The binder, an antibody Fv, covered a surface of a bacterial DUF3768 domain-containing protein where an exposed strand runs between helical segments and loops. This surface offered backbone groups for hydrogen bonding, several aromatic side chains and a central arginine.

Target sequence: MLTTHNPAKIAALNDAARKSFSGCRVYMTPGVQALYQTQAIAARVQAYDDFNQRNDPYGEHDFGSFEFCGETIFWKIEYYDLDFQMHSLDPSDPDITARVLTIMLGHEY

Starting design: VH: EVQLVESGAEVKKPGSSVKVSCKASGYTFNDYIDHWVRQAPGQGLEWMGGIQPILDLAYYAQKFQGRVTITADESTSTAYMELSSLRSEDTAVYYCARTENPLEWKFDVWGQGTTVTVSS VL: QSALTQPASVSGSLGQSVTISCTGTSSDVGRYNRVSWYQQHPGKAPNLMIYETNRASGVSNRFSGSKSGNTASLTISGLQAEDEADYYCSSDASPNSVVFGGGTKLTVL

In silico complex, binder last:
């Protein structure tokens, strides 16, 4: 691993970005778009709070899933450097980290 | 044939609002972000904000926060920028332009520009 | 105030080469690796010329982009009269915002 993580700080940054769509770029896959329920799905992603040891073992709040109208929806926050070429060296530092929140179907993961 | 066509020139009084439209054609509207960039006479380009239509997700430059509203109508492939509480300093050409989401934010297609004149 | 600094003007003779710089501030370190360049003739909309180091579709190979550290450069070789225009750089300022440089007027002598 590159550095000592601060999972609580990372989770706070991820939660803020996910809830507001303001600290990340948001991408919705064509598969999710084809459900024609994008506003409702986005709202469910923003309201997501079902983190536990099994689905969030590192406590970063960077991934989740839920059922929506018979489909499984995944969301994930990825941490890039500011050039979008590699992983961020420190996801707890927003000054060197670009976040991309992707909303996708479960089978697109 | 990819193009953005903006609504016509406007003359407005101080304190009023203006709403400029930007109709997209030749591409899938929801795959792109629609941005608004203005240019006062003799001045440079100034980014105002943009919208991701698929999510109805708008972004605003801090300078314009609270005065600008950017919306999109997916059914007509049209974006709108409304600027309220107009002042003489808002006299400018207003451009719409697009970028591809999420990784490549380059403005590859521009509207022709809409001249807004604010005068008493 | 723009966070991207360009010279106000540059000039060159027909057939010569010119270079226009675009420099980010220290607060924007890393954010200006992804610079785009736009040409604007009087009364016309801006036109994308270069993104990062790639030419936009239909742009002459007389135009090239490069970067070194926190400075991006647009080089125009074989200057022609129609190259006389204003040139703007742009880059990401935050996850969901853009900044333009102040612009450079190119005069062809």
């Amino acid at each position: 691993m590159l550095t000592t993580h601060n999972p609580a700080k990372i989770a706070a940054l991820n939660d803020a970005a996910r809830k507001s769509f303001s600290g990340c770029r948001v991408y919705m896959t064509p598969g999710v778009q084809a459900l024609y329920q994008t506003q409702a799905i986005a709202a469910r992603v923003q309201a997501y709070d079902d983190f536990n040891q099994r689905n969030d073992p590192y406590g970063e709040h960077d991934f989740g899933s839920f059922e929506f109208c018979g489909e499984t929806i995944f969301w994930k926050i990825e941490y890039y450097d500011l050039d979008f070429q590699m992983h961020s060296l420190d996801p707890s530092d927003p000054d060197i980290t670009a976040r991309v929140l992707t909303i996708m179907l479960g089978h697109e993961y | 044939e990819v193009q953005l066509v903006e609504s016509g020139a406007e003359v407005k009084k101080p304190g009023s609002s203006v709403k400029v439209s930007c109709k997209a054609s030749g591409y899938t509207f929801n795959d792109y972000i629609d941005h608004w960039v203005r240019q006062a006479p003799g001045q440079g380009l100034e980014w105002m904000g943009g919208i991701q239509p698929i999510l109805d997700l708008a972004y605003y430059a801090q300078k314009f926060q609270g005065r600008v509203t950017i919306t999109a109508d997916e059914s007509t492939s049209t974006a709108y920028m409304e600027l309220s509480s107009l002042r003489s300093e808002d006299t400018a050409v207003y451009y719409c332009a697009r970028t591809e989401n999420p990784l490549e934010w380059k403005f590859d297609v521009w509207g022709q520009g809409t001249t807004v004149t604010v005068s008493s | 105030q723009s966070a991207l600094t360009q010279p106000a003007s540059v000039s060159g003779s027909l057939g010569q080469s010119v270079t226009i710089s675009c420099t980010g501030t220290s607060s924007d370190v890393g954010r200006y690796n992804r610079v785009s360049w736009y040409q604007q003739h009087p009364g016309k909309a801006p036109n994308l010329m270069i993104y990062e180091t790639n030419r936009a579709s239909g742009v002459s190979n007389r135009f090239s982009g490069s970067k070194s550290g926190n400075t991006a450069s647009l080089t125009i070789s074989g200057l022609q009269a129609e190259d006389e225009a204003d040139y703007y750089c742009s880059s990401d300022a935050s996850p969901n915002s853009v900044v333009f440089g102040g612009g450079t007027k190119l005069t062809v002598l």

Every structure and effect below came from a model's assessment of the interface, and none was measured. Numbering is sequential along each chain, and binder residues are marked heavy or light. Each variant was made from and compared with the working design, the best one so far.

## Variant 1: light D92E/N96S

Light D92 formed a salt bridge with target R25, and light N96 hydrogen-bonded to the backbone of target C24. Editing both was predicted to destabilize the complex greatly. No reliable pose emerged. Glutamate keeps the charge but reaches farther, while serine is shorter than asparagine, so CDR-L3 may depend on exact reach.

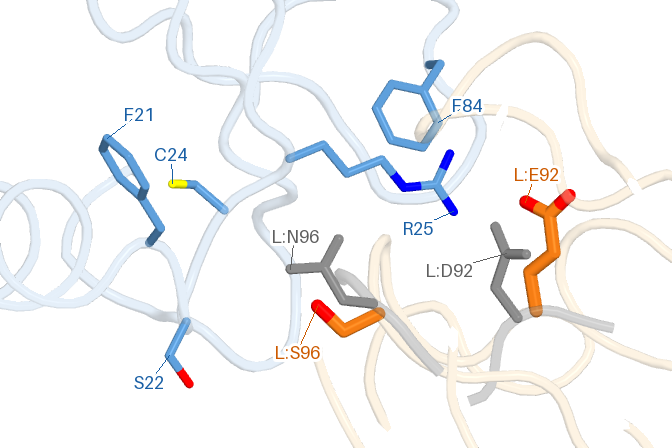
Light D92E/N96S on the earlier pose near target C24 and R25, with old side chains gray, new ones orange and target residues blue. Only one of the repeated predictions is pictured each time, with dashes for its possible hydrogen bonds; only those that persist from model to model count as bonds in the text.

## Variant 2: heavy D56K/N101F

Heavy D56 grazed target Q39, while heavy N101 in CDR-H3 hydrogen-bonded to the backbone of target V26. By the model, the variant was far less likely to bind, and its placement was uncertain. A phenyl ring may have crowded the strand, though the charge reversal could also have contributed.

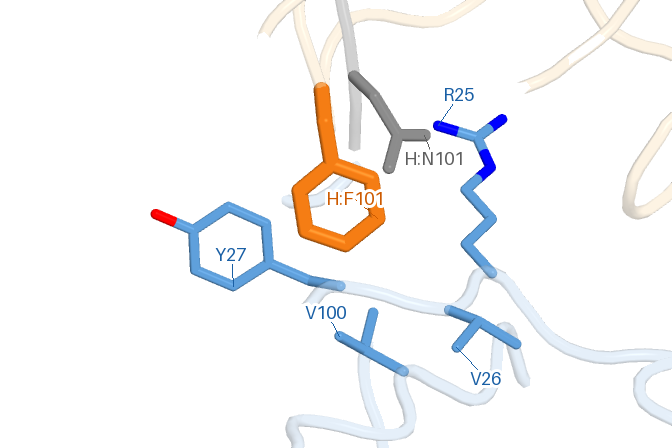
Heavy N101F beside target R25, V26 and Y27.

## Variant 3: heavy P102I/light R34Y

Heavy P102 rested against target Y27 and V100, its backbone bonded to target R25. Light R34 lay on target D83 and F84, near the like charge of R25. Strong destabilization was predicted, with no dependable pose. Losing proline's rigidity or arginine's fit may have outweighed any relief of repulsion.

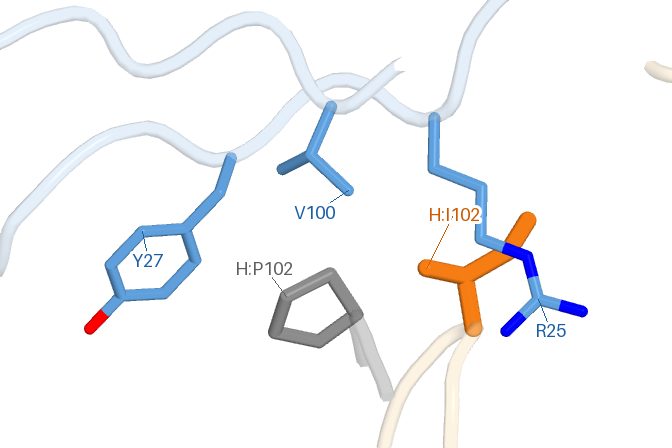
Heavy P102I on the earlier pose, with target R25, Y27 and V100.

## Variant 4: heavy N101I/light R31L

These edits replaced heavy N101, bonded to the target V26 backbone, and light R31, which brushed target L82, P94 and D95. Binding became much less likely, by the model. The contacts were unresolved, but leucine and isoleucine plausibly suited sites beside a carboxylate and exposed backbone poorly.

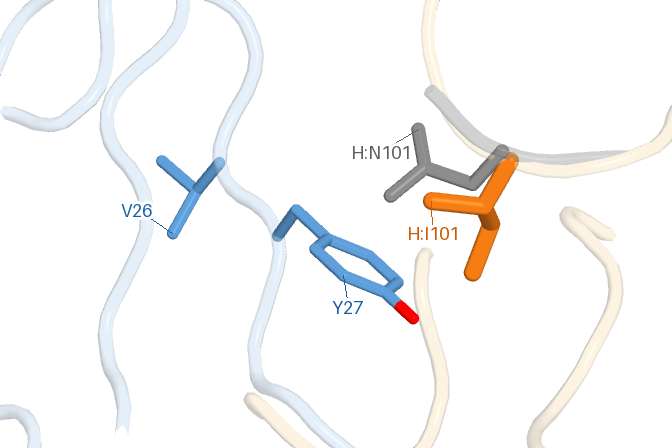
Heavy N101I on the earlier pose, with target V26 and Y27.

## Variant 5: heavy L55Y/light R34K

Heavy L55 nestled against target V26 and M28 and made a backbone hydrogen bond to target Q39; light R34 touched target D83 and F84. The pair of edits was predicted to destabilize the complex severely, leaving no trustworthy pose. Tyrosine may have been too bulky, or lysine a poor substitute for arginine's flat guanidinium group.

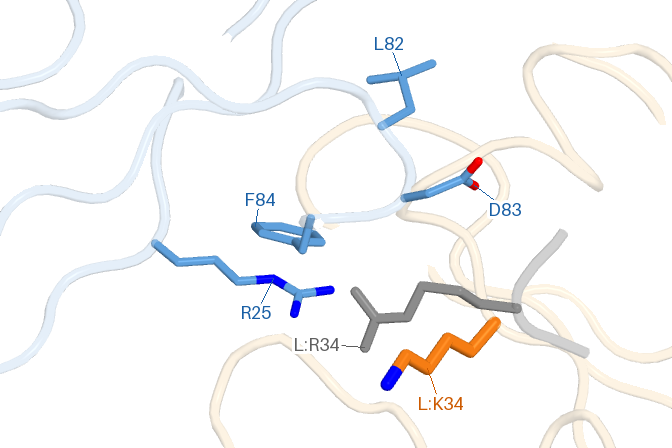
Light R34K on the earlier pose, with target R25, D83 and F84.

## Variant 6: light R34Y/P95S

Light P95 sat against target G23 and C24, its backbone bonded to target R25, while light R34 met target D83 and F84. The model found this variant far less likely to bind and could not place it reliably. Serine may have loosened CDR-L3, although light R34Y, shared with variant 3, was equally suspect.

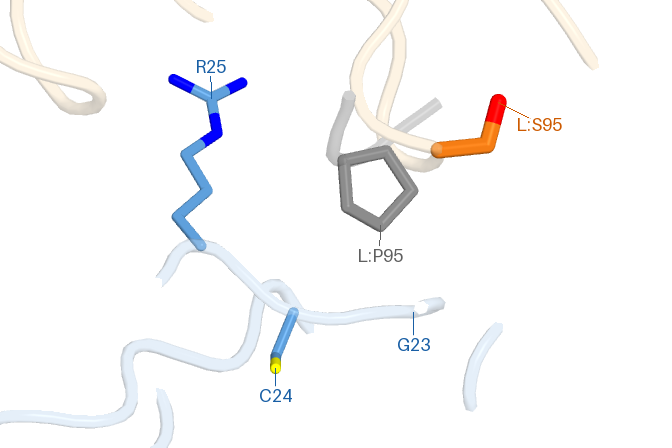
Light P95S beside target G23, C24 and R25.

## Variant 7: heavy L57M/light G30K

Heavy L57 leaned on target F21 and V26, and light G30 only just reached target L82. The edits were predicted to destabilize the complex. The pose shifted, with methionine touching only F21 and lysine finding no lasting partner. The likely cost was packing given up with nothing gained in return.

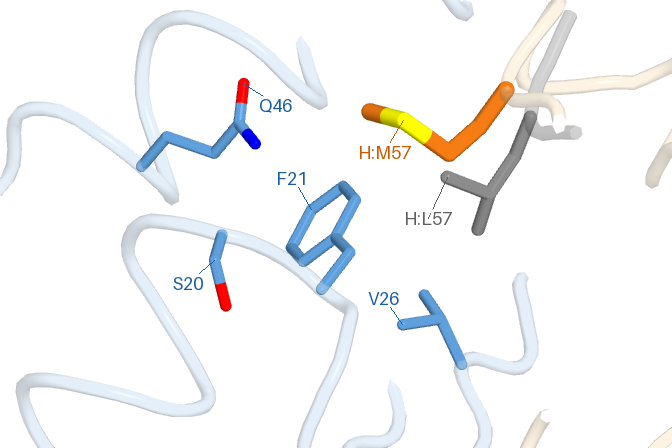
Heavy L57M near target F21 and V26.

## Variant 8: heavy N101V/P102Y

Heavy N101 and P102 hydrogen-bonded to the target strand at V26 and R25, and the proline also contacted target Y27 and V100. Replacing both made binding far less likely, by the model. No pose was convincing. A branched residue followed by a large aromatic may have distorted CDR-H3.

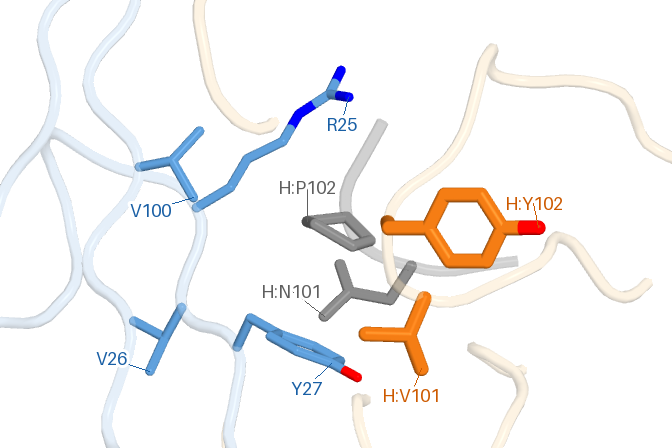
Heavy N101V/P102Y on the earlier pose, with target R25, V26, Y27 and V100.

## Variant 9: heavy D56A/K106D

Heavy D56 skimmed target Q39, and heavy K106 had no consistent target contact. Predicted stability was essentially unchanged, so the starting sequence remained the working design. Alanine still skimmed Q39, and the new aspartate found no partner. Light N33 lost its hydrogen bond to target D83, while light R34 left both target F84 and the repulsive R25, changes that may have offset each other.

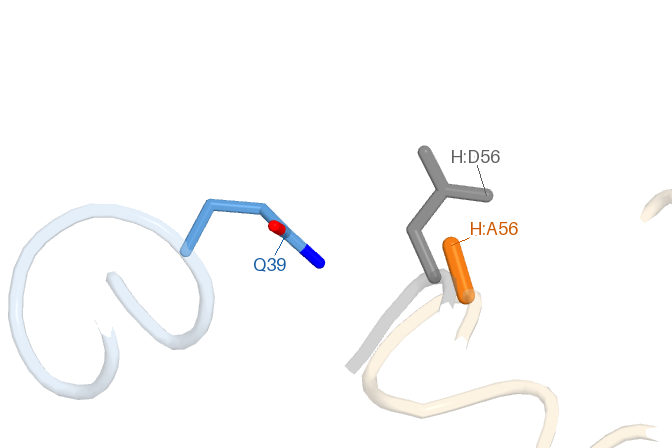
Heavy D56A beside target Q39.

## Variant 10: heavy L57K/F107M

Heavy L57 lay against target F21 and V26, whereas heavy F107 made no lasting contact with the target. These edits were predicted to stabilize the complex, and both entered the working design.

Lysine hydrogen-bonded to the backbone of target S20, and methionine stayed off the interface. Heavy I54 gained packing with target M28, heavy L55 with target F21, and heavy Y59 bonded to the F21 backbone, although heavy W105 lost contact with target R25. An amine reaching a backbone carbonyl probably seated CDR-H2 better, but an indirect effect of heavy F107M could not be excluded.

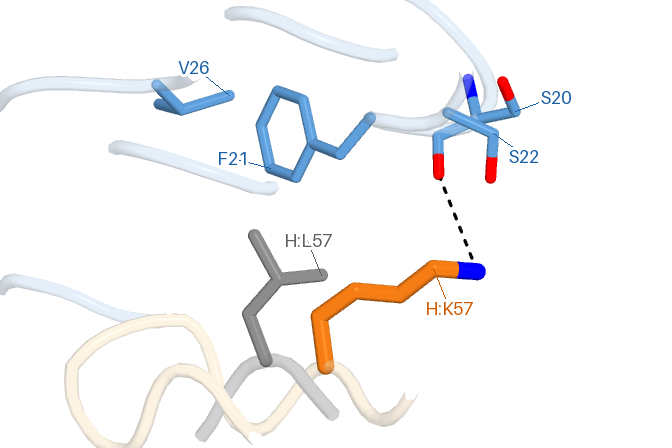
Heavy L57K with target S20, F21, S22 and V26.

## Variant 11: heavy D56N/light N96D

Heavy D56 still only grazed target Q39, and light N96 now bonded to the backbone of target G23 and C24. By the model, exchanging acid and amide at these sites made binding far more likely. Both edits were carried forward.

Heavy N56 packed against Q39, while light D96 met target S22 and kept the G23 bond. Heavy D31 gained a hydrogen bond to the target M28 backbone, the heavy P53 backbone gained one to Q39, and heavy K57 settled on target F21. Heavy Y59, N101 and P102 lost their hydrogen bonds to the target. A neutral amide may have let CDR-H2 approach the helix more closely, though neither edit was tested alone.

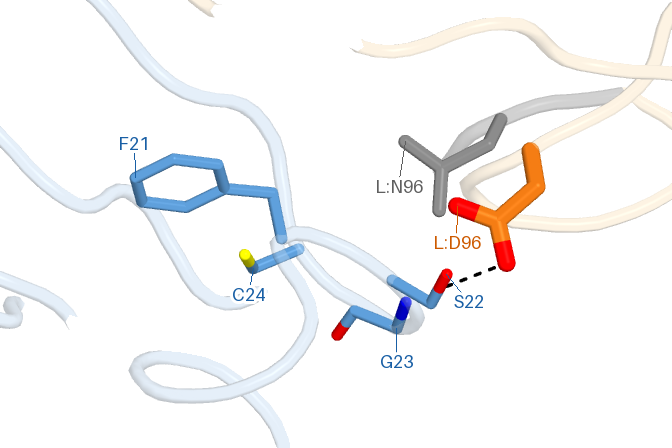
Light N96D with target S22, G23 and C24.

## Variant 12: heavy L103N/light R34L

In the new working design, heavy L103 contacted target R25, Y27 and V100, and light R34 lay on target F84, near R25. The model predicted a large destabilization. Asparagine shifted to F84 and bonded to R25 through its backbone, while the new leucine scarcely reached either. Heavy N101 regained its strand bond as heavy D31 lost its own. Reduced packing over Y27 and V100 was a likely cause.

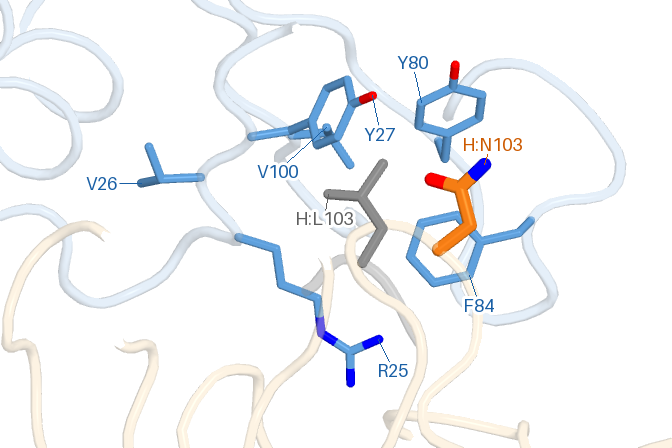
Heavy L103N among target R25, Y27, F84 and V100.

## Variant 13: heavy N56G/K57L

Heavy N56 rested on target Q39; heavy K57 touched target F21 and hydrogen-bonded to target S22 and the S20 backbone. This variant was much less likely to bind, by the model. Glycine made no steady contact, and leucine returned to target F21 and V26. Some starting contacts reappeared, but heavy D31 and P53 lost their bonds, suggesting that this polar pair supported the newer arrangement.

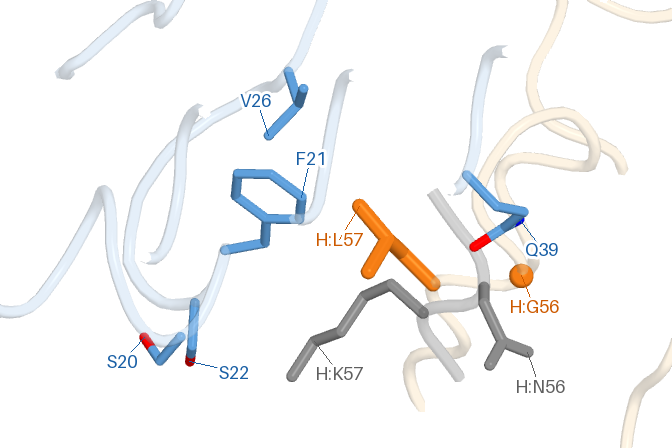
Heavy N56G/K57L with target S20, F21, S22, V26 and Q39.

## Variant 14: heavy Q52S/light Y32F

Heavy Q52 hydrogen-bonded to the target V26 backbone, and light Y32 fitted against target L82, F84 and A98. Together the edits were predicted to destabilize the complex sharply, and the pose became uncertain. Serine was probably too short to reach the strand, and the missing tyrosine hydroxyl may also have mattered.

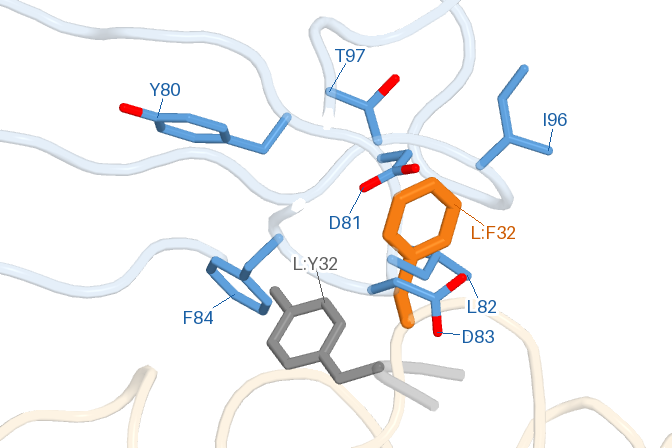
Light Y32F on the earlier pose, near target L82, D83 and F84.

## Variant 15: heavy W105E/light R34I

Heavy W105 was back against target R25 in the working design, with light R34 on target F84. The modelled likelihood of binding fell steeply, and no reliable pose remained. Glutamate might have paired with R25, but charge apparently could not make up for removing two flat packing groups.

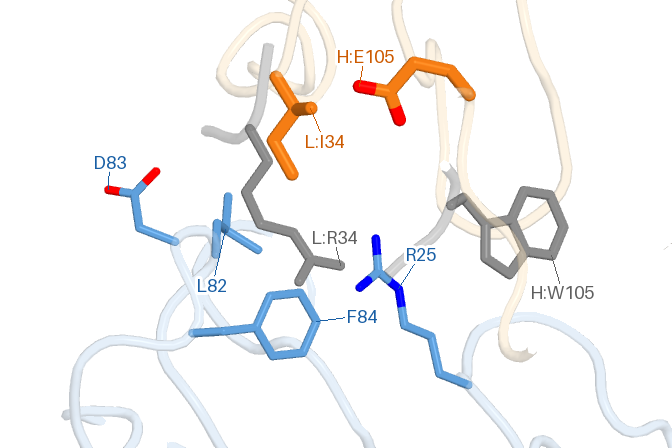
Heavy W105E/light R34I near target R25 and F84.

## Variant 16: light Y32G/D96K

Light Y32 covered target L82, F84 and A98, while light D96 engaged target S22 and the G23 backbone. A greatly destabilized complex was predicted, without a settled pose. Glycine removed the aromatic ring and lysine put a long cation in place of a short acid; either could have been responsible.

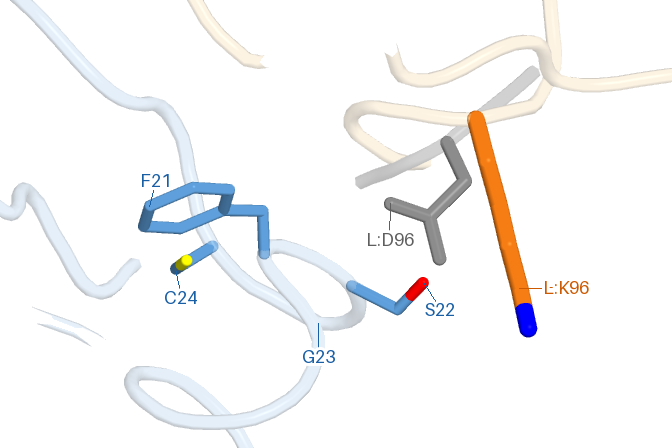
Light D96K on the earlier pose, near target S22 and G23.

## Variant 17: heavy W105F/light Y32F

Phenylalanine replaced both heavy W105, on target R25, and light Y32, on target L82, F84 and A98. The model made binding far less likely. Neither new ring held a steady contact. Heavy D31 switched from target M28 to Q33, heavy L103 moved from R25 to F84, and heavy P53 lost its bond. Aromatic character alone seemed insufficient at one or both sites.

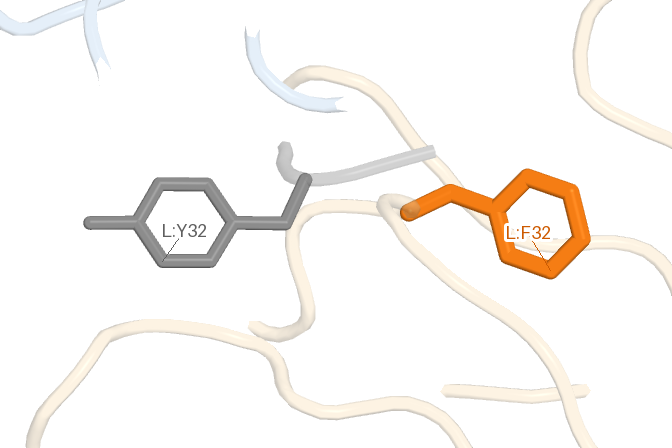
Light Y32F, with the old binder laid onto the new pose and no target residue near enough to draw.

## Variant 18: heavy K57L/light D92E

Heavy K57 engaged target S20, F21 and S22, and light D92 paired with target R25. The edits were predicted to destabilize the complex strongly, and the binder could not be placed with confidence. Leucine cannot make lysine's side-chain hydrogen bonds, and glutamate may have misplaced the salt bridge, as suspected in variant 1.

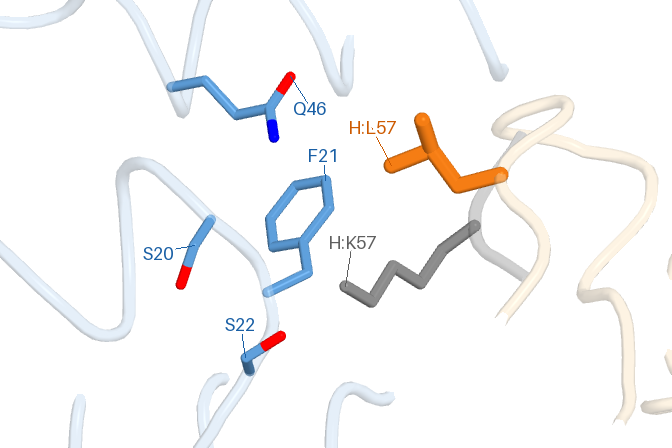
Heavy K57L on the earlier pose, with target S20, F21 and S22.

## The final design and what the predictions favored

The best design was variant 11, carrying heavy D56N/L57K/F107M and light N96D. By the model, it was far more likely to bind than the starting design.

Final design: VH: EVQLVESGAEVKKPGSSVKVSCKASGYTFNDYIDHWVRQAPGQGLEWMGGIQPILNKAYYAQKFQGRVTITADESTSTAYMELSSLRSEDTAVYYCARTENPLEWKMDVWGQGTTVTVSS VL: QSALTQPASVSGSLGQSVTISCTGTSSDVGRYNRVSWYQQHPGKAPNLMIYETNRASGVSNRFSGSKSGNTASLTISGLQAEDEADYYCSSDASPDSVVFGGGTKLTVL

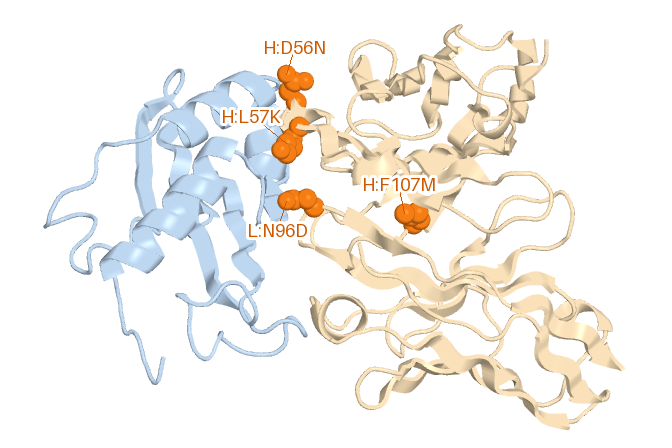
The whole final complex, with the target pale blue, the binder pale orange and side chains changed from the start as orange spheres.

Because edits came in pairs, the preferences of single positions remained inferences. The predictions favored polar side chains along the target's exposed backbone and rim: heavy K57 at target S20 and S22, light D96 at target G23, heavy Q52 at target V26, heavy D31 at target M28, and a neutral amide, heavy N56, at target Q39.

They also favored keeping the central packing, with aliphatic heavy I54, L55 and L103 over target M28, F21, V26, Y27 and V100, and prolines at heavy 102 and light 95. Target R25 was best served by the short acid of light D92 and the broad ring of heavy W105, and target F84 by light Y32 and R34.

The model disfavored variants with hydrophobic residues at heavy 101, extra bulk at heavy 55 or 102, or any tested replacement of light R34, despite its apparent charge conflict. Even the conservative edits light D92E, light Y32F and heavy W105F appeared only in variants predicted to be far less likely to bind.